A tryptophan, flanked in the sequence by a methionine and an arginine, marked the site where a 118-residue nanobody met its target, the RecA-dependent recombination enhancement nuclease from Pseudomonadota. None of these binders was made or assayed; both structures and outcomes were computed.

Target sequence: MSKAARNHMDKVAQLPCVICLYKLGVETRPVHVHHDTVPADDFAVAALCPEHHQGSTGVHGLHRRAFKAMWRLTDTDLLAMTNRAIAEGR

Starting nanobody: QVQLQESGGGLVQAGGSLRLSCAASGSTSSILIMGWYRQAPGKEREFVAAILRGGSTNYADSVKGRFTISRDNAKNTVYLQMNSLKPEDTAVYYCAVLVYRGTIKDYWGQGTQVTVSS

Backbone model:
């Protein structure tokens, strides 16, 4: 992992969960840093709380179709939300 | 903690209607989402519908136009109105809530059986 990638992932780790923030209006910490592409890219990461990462309503807890139906979010949306949170100084 | 009690399941003829209720009790002030999931025998649990604290709703494609989720905030109760029921809607229906108190946690009911006969 490059220094730039580690710095980016460390910054993402300090964010609130982007689903909680933008869909629910609440801030939750700490987050897991979720790799959201295959193959994994250390810059393609999203900040997700344990529930939204691995819980019953999360990206790994639901089938992909069910996650999209529940949240109306794609992998691209999660990256965009994470980048938005960084840009907003969250 | 939050306790959930589902009711309203049963046997119904295809084309018929049922209304499920789920009453939340306990530490309910921090409920952010109330929703319904279902599981048919031999299948994975699937999302049906959810209503967020702000009132917005999301539905699985398979139930859009037939099912309506609503919430009575004063009673901490969520409803699922199920119309135009089909045999493939047969499942155990689970109420679930997401609660925020510094972290997010989910709580689940015991489930209520819905059986749709042809």

Residues are numbered sequentially along each chain, not by an antibody scheme. In the starting design, which was the first lead, binder Ile33 and Leu98 lay against that tryptophan, target Trp71, while binder Phe47 covered target Ala69 and Met70.

The first variant, I104V, shortened a CDR3 isoleucine that rested on target Cys20 and Glu51. Given this edit, the model expected essentially unaltered binding. Valine reached both residues, so the extra methyl group appeared dispensable. The current lead kept Ile104.

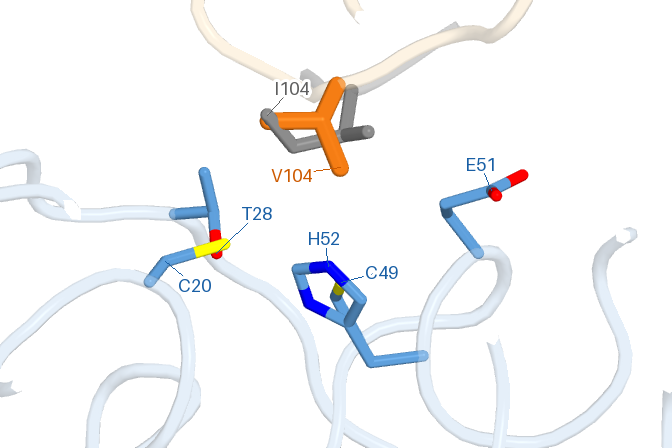
I104V, with the old side chain in gray, the new one in orange, and target Cys20, Thr28, Cys49, Glu51 and His52 in blue. Dashes in these pictures mark polar contacts in a single prediction; the text counts only contacts that most of the models share.

Y59F removed the hydroxyl from a CDR2 tyrosine that only grazed target Ala69. Relative to the current lead, predicted affinity was neither raised nor lowered. Phenylalanine brushed target Ala69 and Arg72, probably too lightly to matter, and was not adopted.

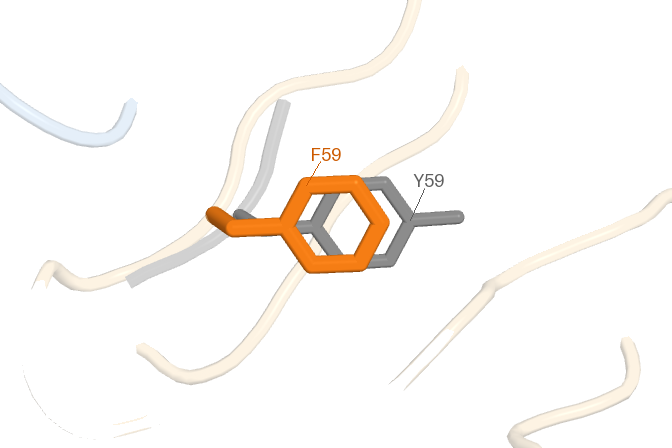
Y59F, with no target residue near enough to be drawn.

In CDR1, L32V trimmed a leucine lying against target Leu24. The computed effect on binding was neutral. Valine preserved that contact, suggesting that a smaller branched side chain still offered enough nonpolar surface. Leu32 stayed.

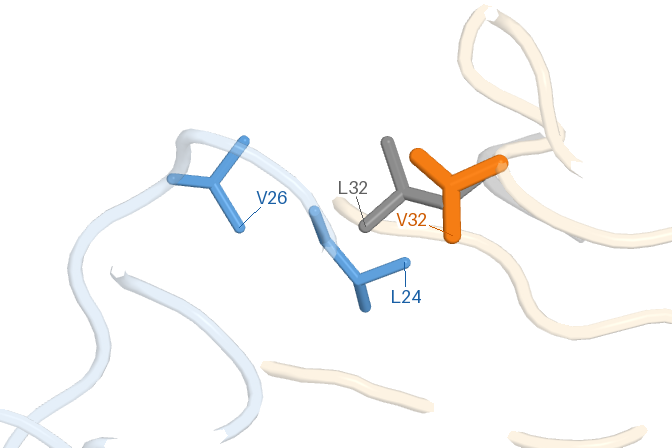
L32V beside target Leu24 and Val26.

G102S added a side chain to a CDR3 glycine that skimmed target Thr28 and Arg29. This variant was predicted to bind the target worse and was set aside. It could not be placed reliably on the target, so contacts offered no explanation. Glycine allows backbone angles that other residues resist, and the loop may have needed them.

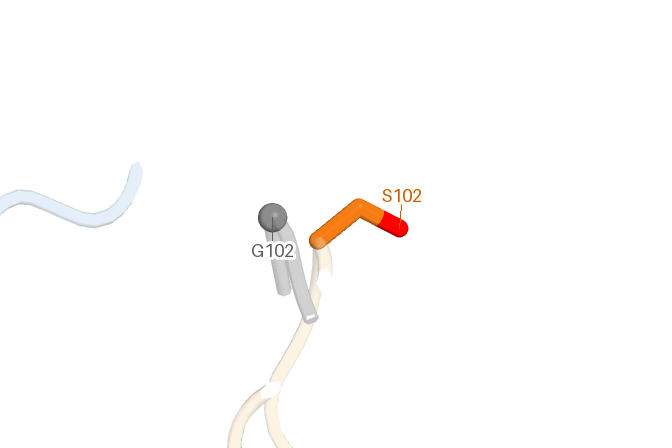
G102S, with no target residue within drawing range.

N58L replaced a CDR2 asparagine that lay against target Met70 and Arg72 and hydrogen-bonded to the Met70 backbone. In the model, the edit left the binder holding the target less tightly, and no dependable bound structure emerged. Leucine is similar in size, but its side chain cannot form hydrogen bonds, which plausibly explained the loss. Asn58 was retained.

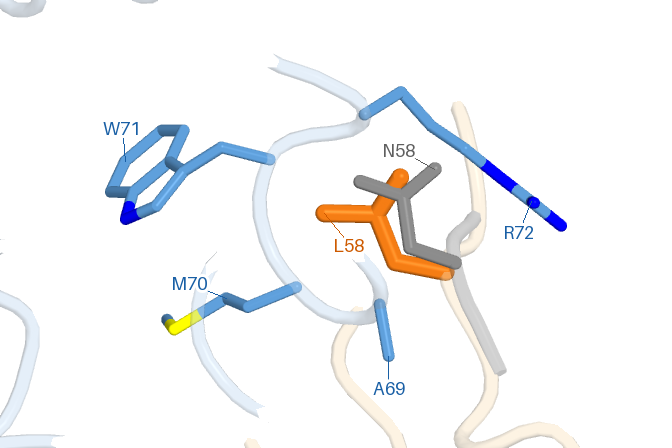
N58L with target Ala69, Met70, Trp71 and Arg72.

Y100F altered a CDR3 tyrosine that ran along target Val26, Glu27 and Thr28, with a hydrogen bond to the Glu27 backbone. Set against the current lead, the variant was predicted to be an equivalent binder. Phenylalanine kept the Val26 and Thr28 contacts but lost the hydrogen bond, which apparently contributed little. The edit was not kept.

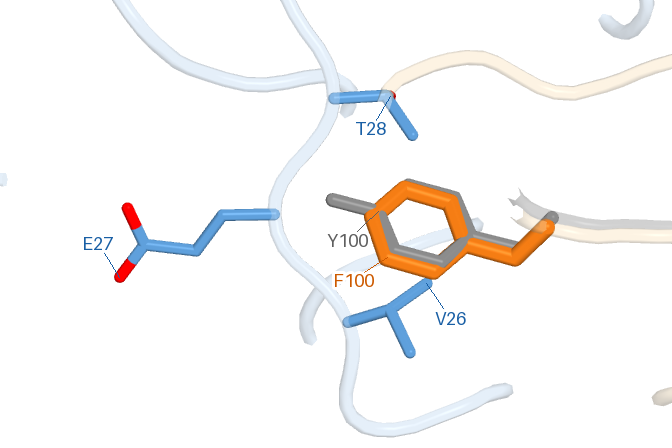
Y100F alongside target Val26, Glu27 and Thr28.

D106E lengthened a CDR3 aspartate that hydrogen-bonded to target Ser56 and pressed against the similarly charged target Glu51. Given this edit, the model expected improved binding. Glutamate kept the bond to target Ser56 and added one to its backbone, as did the binder's framework Tyr37. It remained near Glu51 but no longer pressed against it. The extra methylene probably let the carboxylate reach a better hydrogen-bonding position. This variant became the current lead.

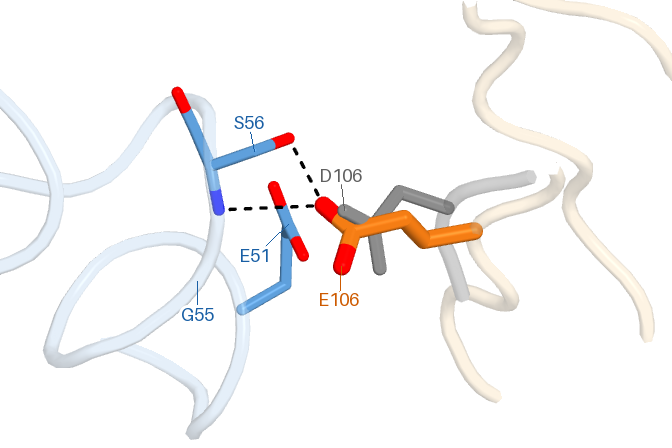
D106E near target Glu51, Gly55 and Ser56.

L52N put a polar amide in place of a CDR2 leucine that touched target Leu24. Relative to the current lead, predicted affinity was lowered. Asparagine found no lasting partner, binder Ile33 and Ala50 left target Met70, and binder Tyr37 lost its hydrogen bond. New contacts from binder Leu98 to target Trp71 and binder Glu106 to target Ser56 evidently did not compensate. The surface around Leu24 seemed to prefer a nonpolar neighbor, and Leu52 stayed.

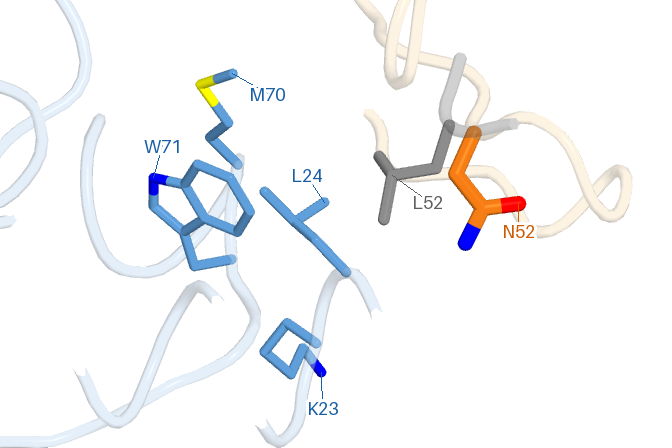
L52N among target Lys23, Leu24, Met70 and Trp71.

G102I returned to the CDR3 glycine, which now lightly touched target Glu27 and Thr28. The modelled effect on binding was detrimental. Isoleucine made no persistent contact with the target. Since a small polar residue and a bulky nonpolar one had both fared poorly, loop geometry was the likelier cause, and glycine was kept.

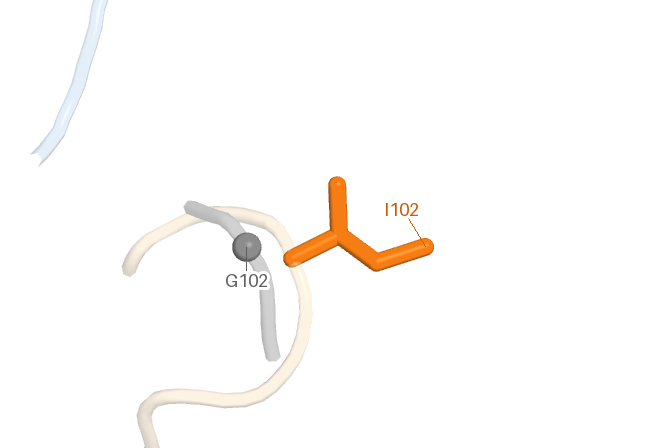
G102I, with no target residue close enough to appear.

I33A cut back a CDR1 isoleucine nestled among target Leu24, Met70 and Trp71. This variant was predicted to bind about as well as the current lead. Alanine had no stable contact and binder Tyr37 lost its hydrogen bond, but binder Leu98 settled on target Trp71 and binder Glu106 on target Ser56. That rearrangement may have offset the losses. The edit was not carried forward.

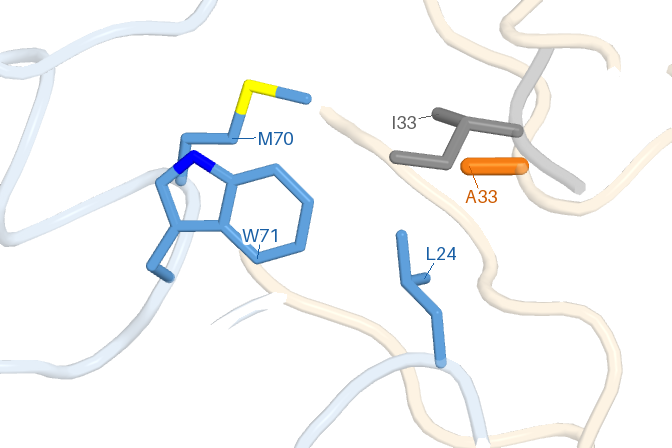
I33A facing target Leu24, Met70 and Trp71.

S56E placed an acid in CDR2 at the binder's own Ser56, which had no consistent contact with the target. By prediction, the edit left the binder gripping far more tightly. Glutamate formed salt bridges with target Lys23 and Arg72, and binder Glu106 came to rest against target Glu51. The gain most likely arose from giving an idle position the reach and charge to pair with both basic side chains. S56E joined D106E in the current lead.

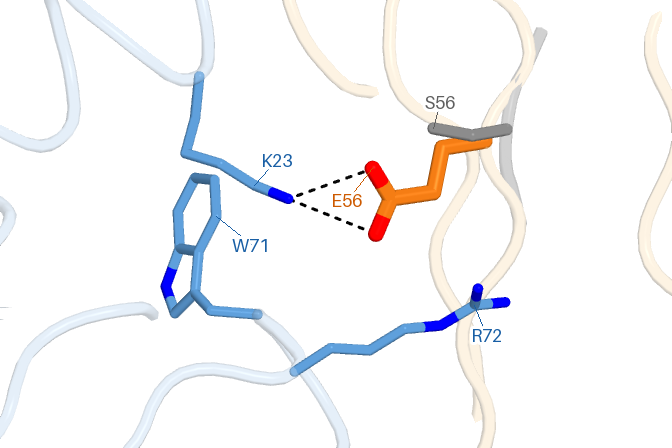
S56E with target Lys23, Trp71 and Arg72.

L32A reduced to a methyl group the CDR1 side chain that by now touched both target Leu24 and Val26. Set against the current lead, the variant was a far weaker binder in the model and was dropped. Alanine reached Leu24 but not Val26. Binder Arg53 also lost a hydrogen bond to the target Leu24 backbone, and binder Ile104 parted from target Thr28. Valine had sufficed in the starting design, so alanine perhaps fell below the bulk needed to support this region.

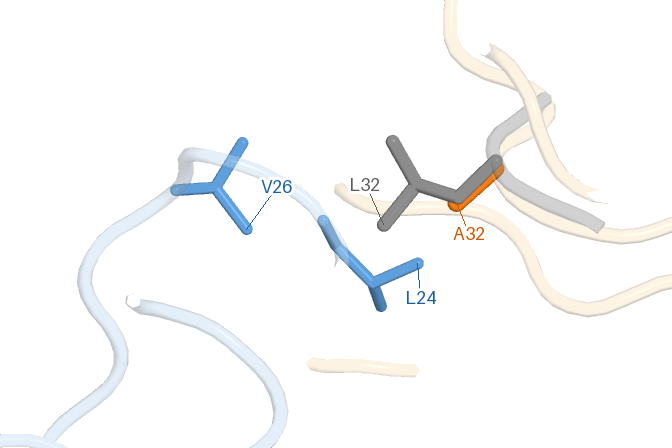
L32A next to target Leu24 and Val26.

I33F introduced an aromatic ring where the CDR1 isoleucine met target Leu24, Met70 and Trp71. Given this edit, the model expected stronger binding. Phenylalanine kept Met70 and Trp71 and exchanged Leu24 for target Thr57. Binder Tyr37 gained contact with target Met70 and binder Leu52 with target Lys23, while binder Ala50 left Met70 and binder Glu106 eased off target Glu51. Aromatic rings pack well against methionine and tryptophan, and this one probably filled space that neither isoleucine nor alanine had used well. The edit entered the current lead.

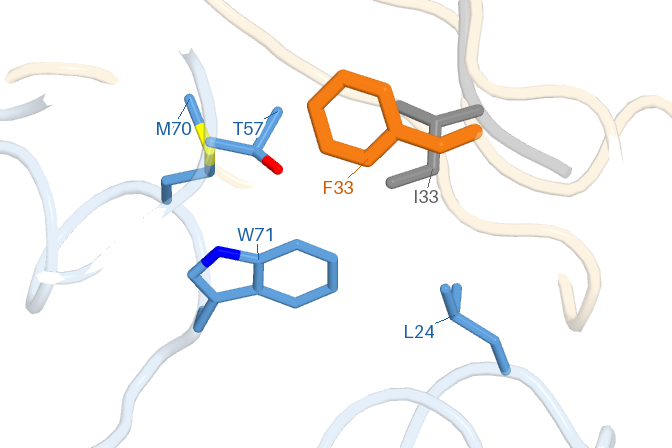
I33F among target Leu24, Thr57, Met70 and Trp71.

L98G removed a CDR3 side chain that leaned on target Glu51 and Thr57. Relative to the current lead, computed affinity was sharply lowered. Glycine made no lasting contact, binder Tyr37 lost its hold on target Ser56 and Met70, and binder Ile104 left target Thr28, although binder Glu106 gained a hydrogen bond to Thr57. A cavity and a looser loop could both have spread the damage. Leu98 was retained.

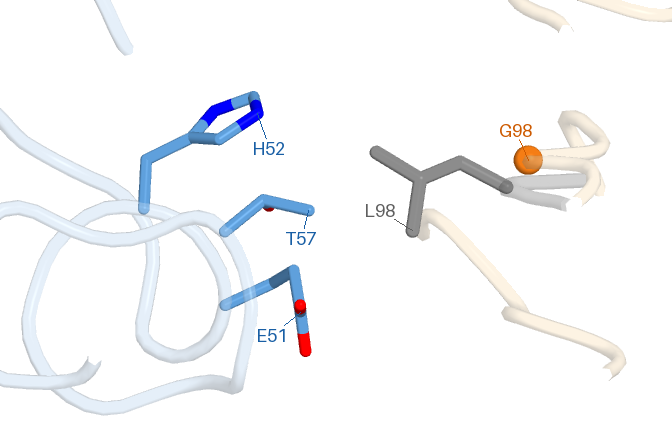
L98G beside target Glu51, His52 and Thr57.

Y100P substituted proline for the CDR3 tyrosine that lay on target Val26 and Thr28 and bonded to the target Glu27 backbone. The predicted effect on binding was neutral. Proline had no steady partner, and binder Glu106 moved back against target Glu51. The tyrosine's contacts thus seemed worth less than they looked, though the structure did not show why. The current lead was unchanged.

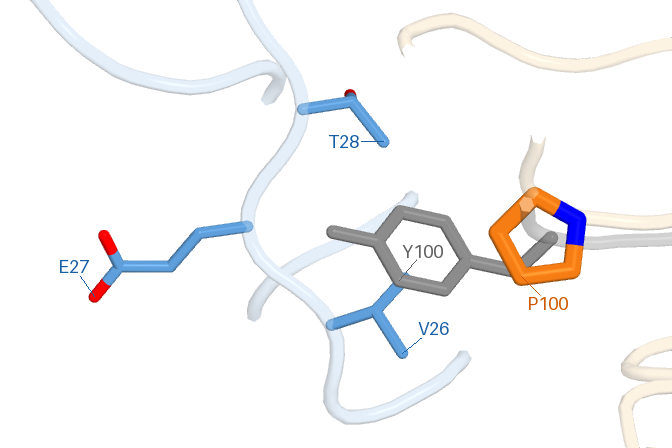
Y100P with target Val26, Glu27 and Thr28.

N58Y enlarged the CDR2 asparagine, which now hydrogen-bonded to target Arg72 as well as the target Met70 backbone while touching both residues. This variant was predicted to bind far worse and was discarded. Tyrosine spread over target Ala69, Met70, Trp71 and Arg72 but made neither hydrogen bond. Target Lys23 also lost its salt bridge with binder Glu56 and its contact with binder Leu52. As with leucine, nonpolar surface apparently could not replace a well-placed amide.

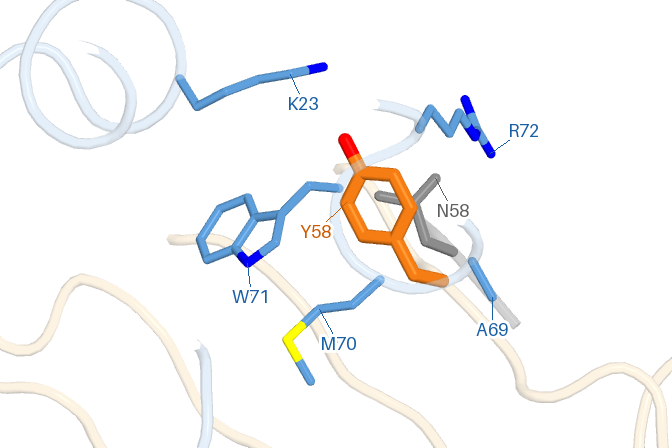
N58Y with target Lys23, Ala69, Met70, Trp71 and Arg72.

The best design overall was I33F/S56E/D106E, which had a confidently modelled interface and was predicted to bind far better than the starting nanobody.

Final sequence: QVQLQESGGGLVQAGGSLRLSCAASGSTSSILFMGWYRQAPGKEREFVAAILRGGETNYADSVKGRFTISRDNAKNTVYLQMNSLKPEDTAVYYCAVLVYRGTIKEYWGQGTQVTVSS

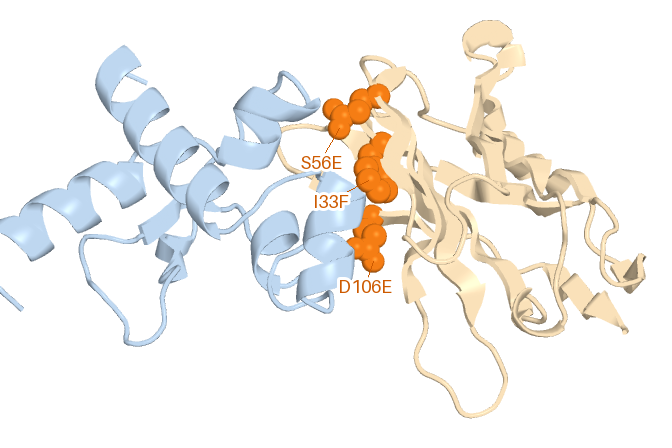
The whole final complex, with the target in pale blue, the binder in pale orange and the side chains changed by I33F/S56E/D106E as orange spheres.

Against this target, the predictions favored a binder that combined nonpolar packing with precise polar contacts. On the polar side, they called for glutamate at binder position 56 to pair with target Lys23 and Arg72, asparagine at 58 to bond with target Met70 and Arg72, and glutamate at 106 to reach target Ser56. For packing, they favored an aromatic ring at binder position 33 against target Met70 and Trp71, aliphatic bulk at 32 and 52 around target Leu24, and leucine at 98 over target Glu51 and Thr57. Binder positions 59, 100 and 104 tolerated the edits tried. The changes to avoid, by these predictions, were shrinking binder Leu32 to alanine or Leu98 to glycine, making Leu52 polar, trading Asn58 for a hydrophobic or aromatic residue, and adding a side chain at Gly102.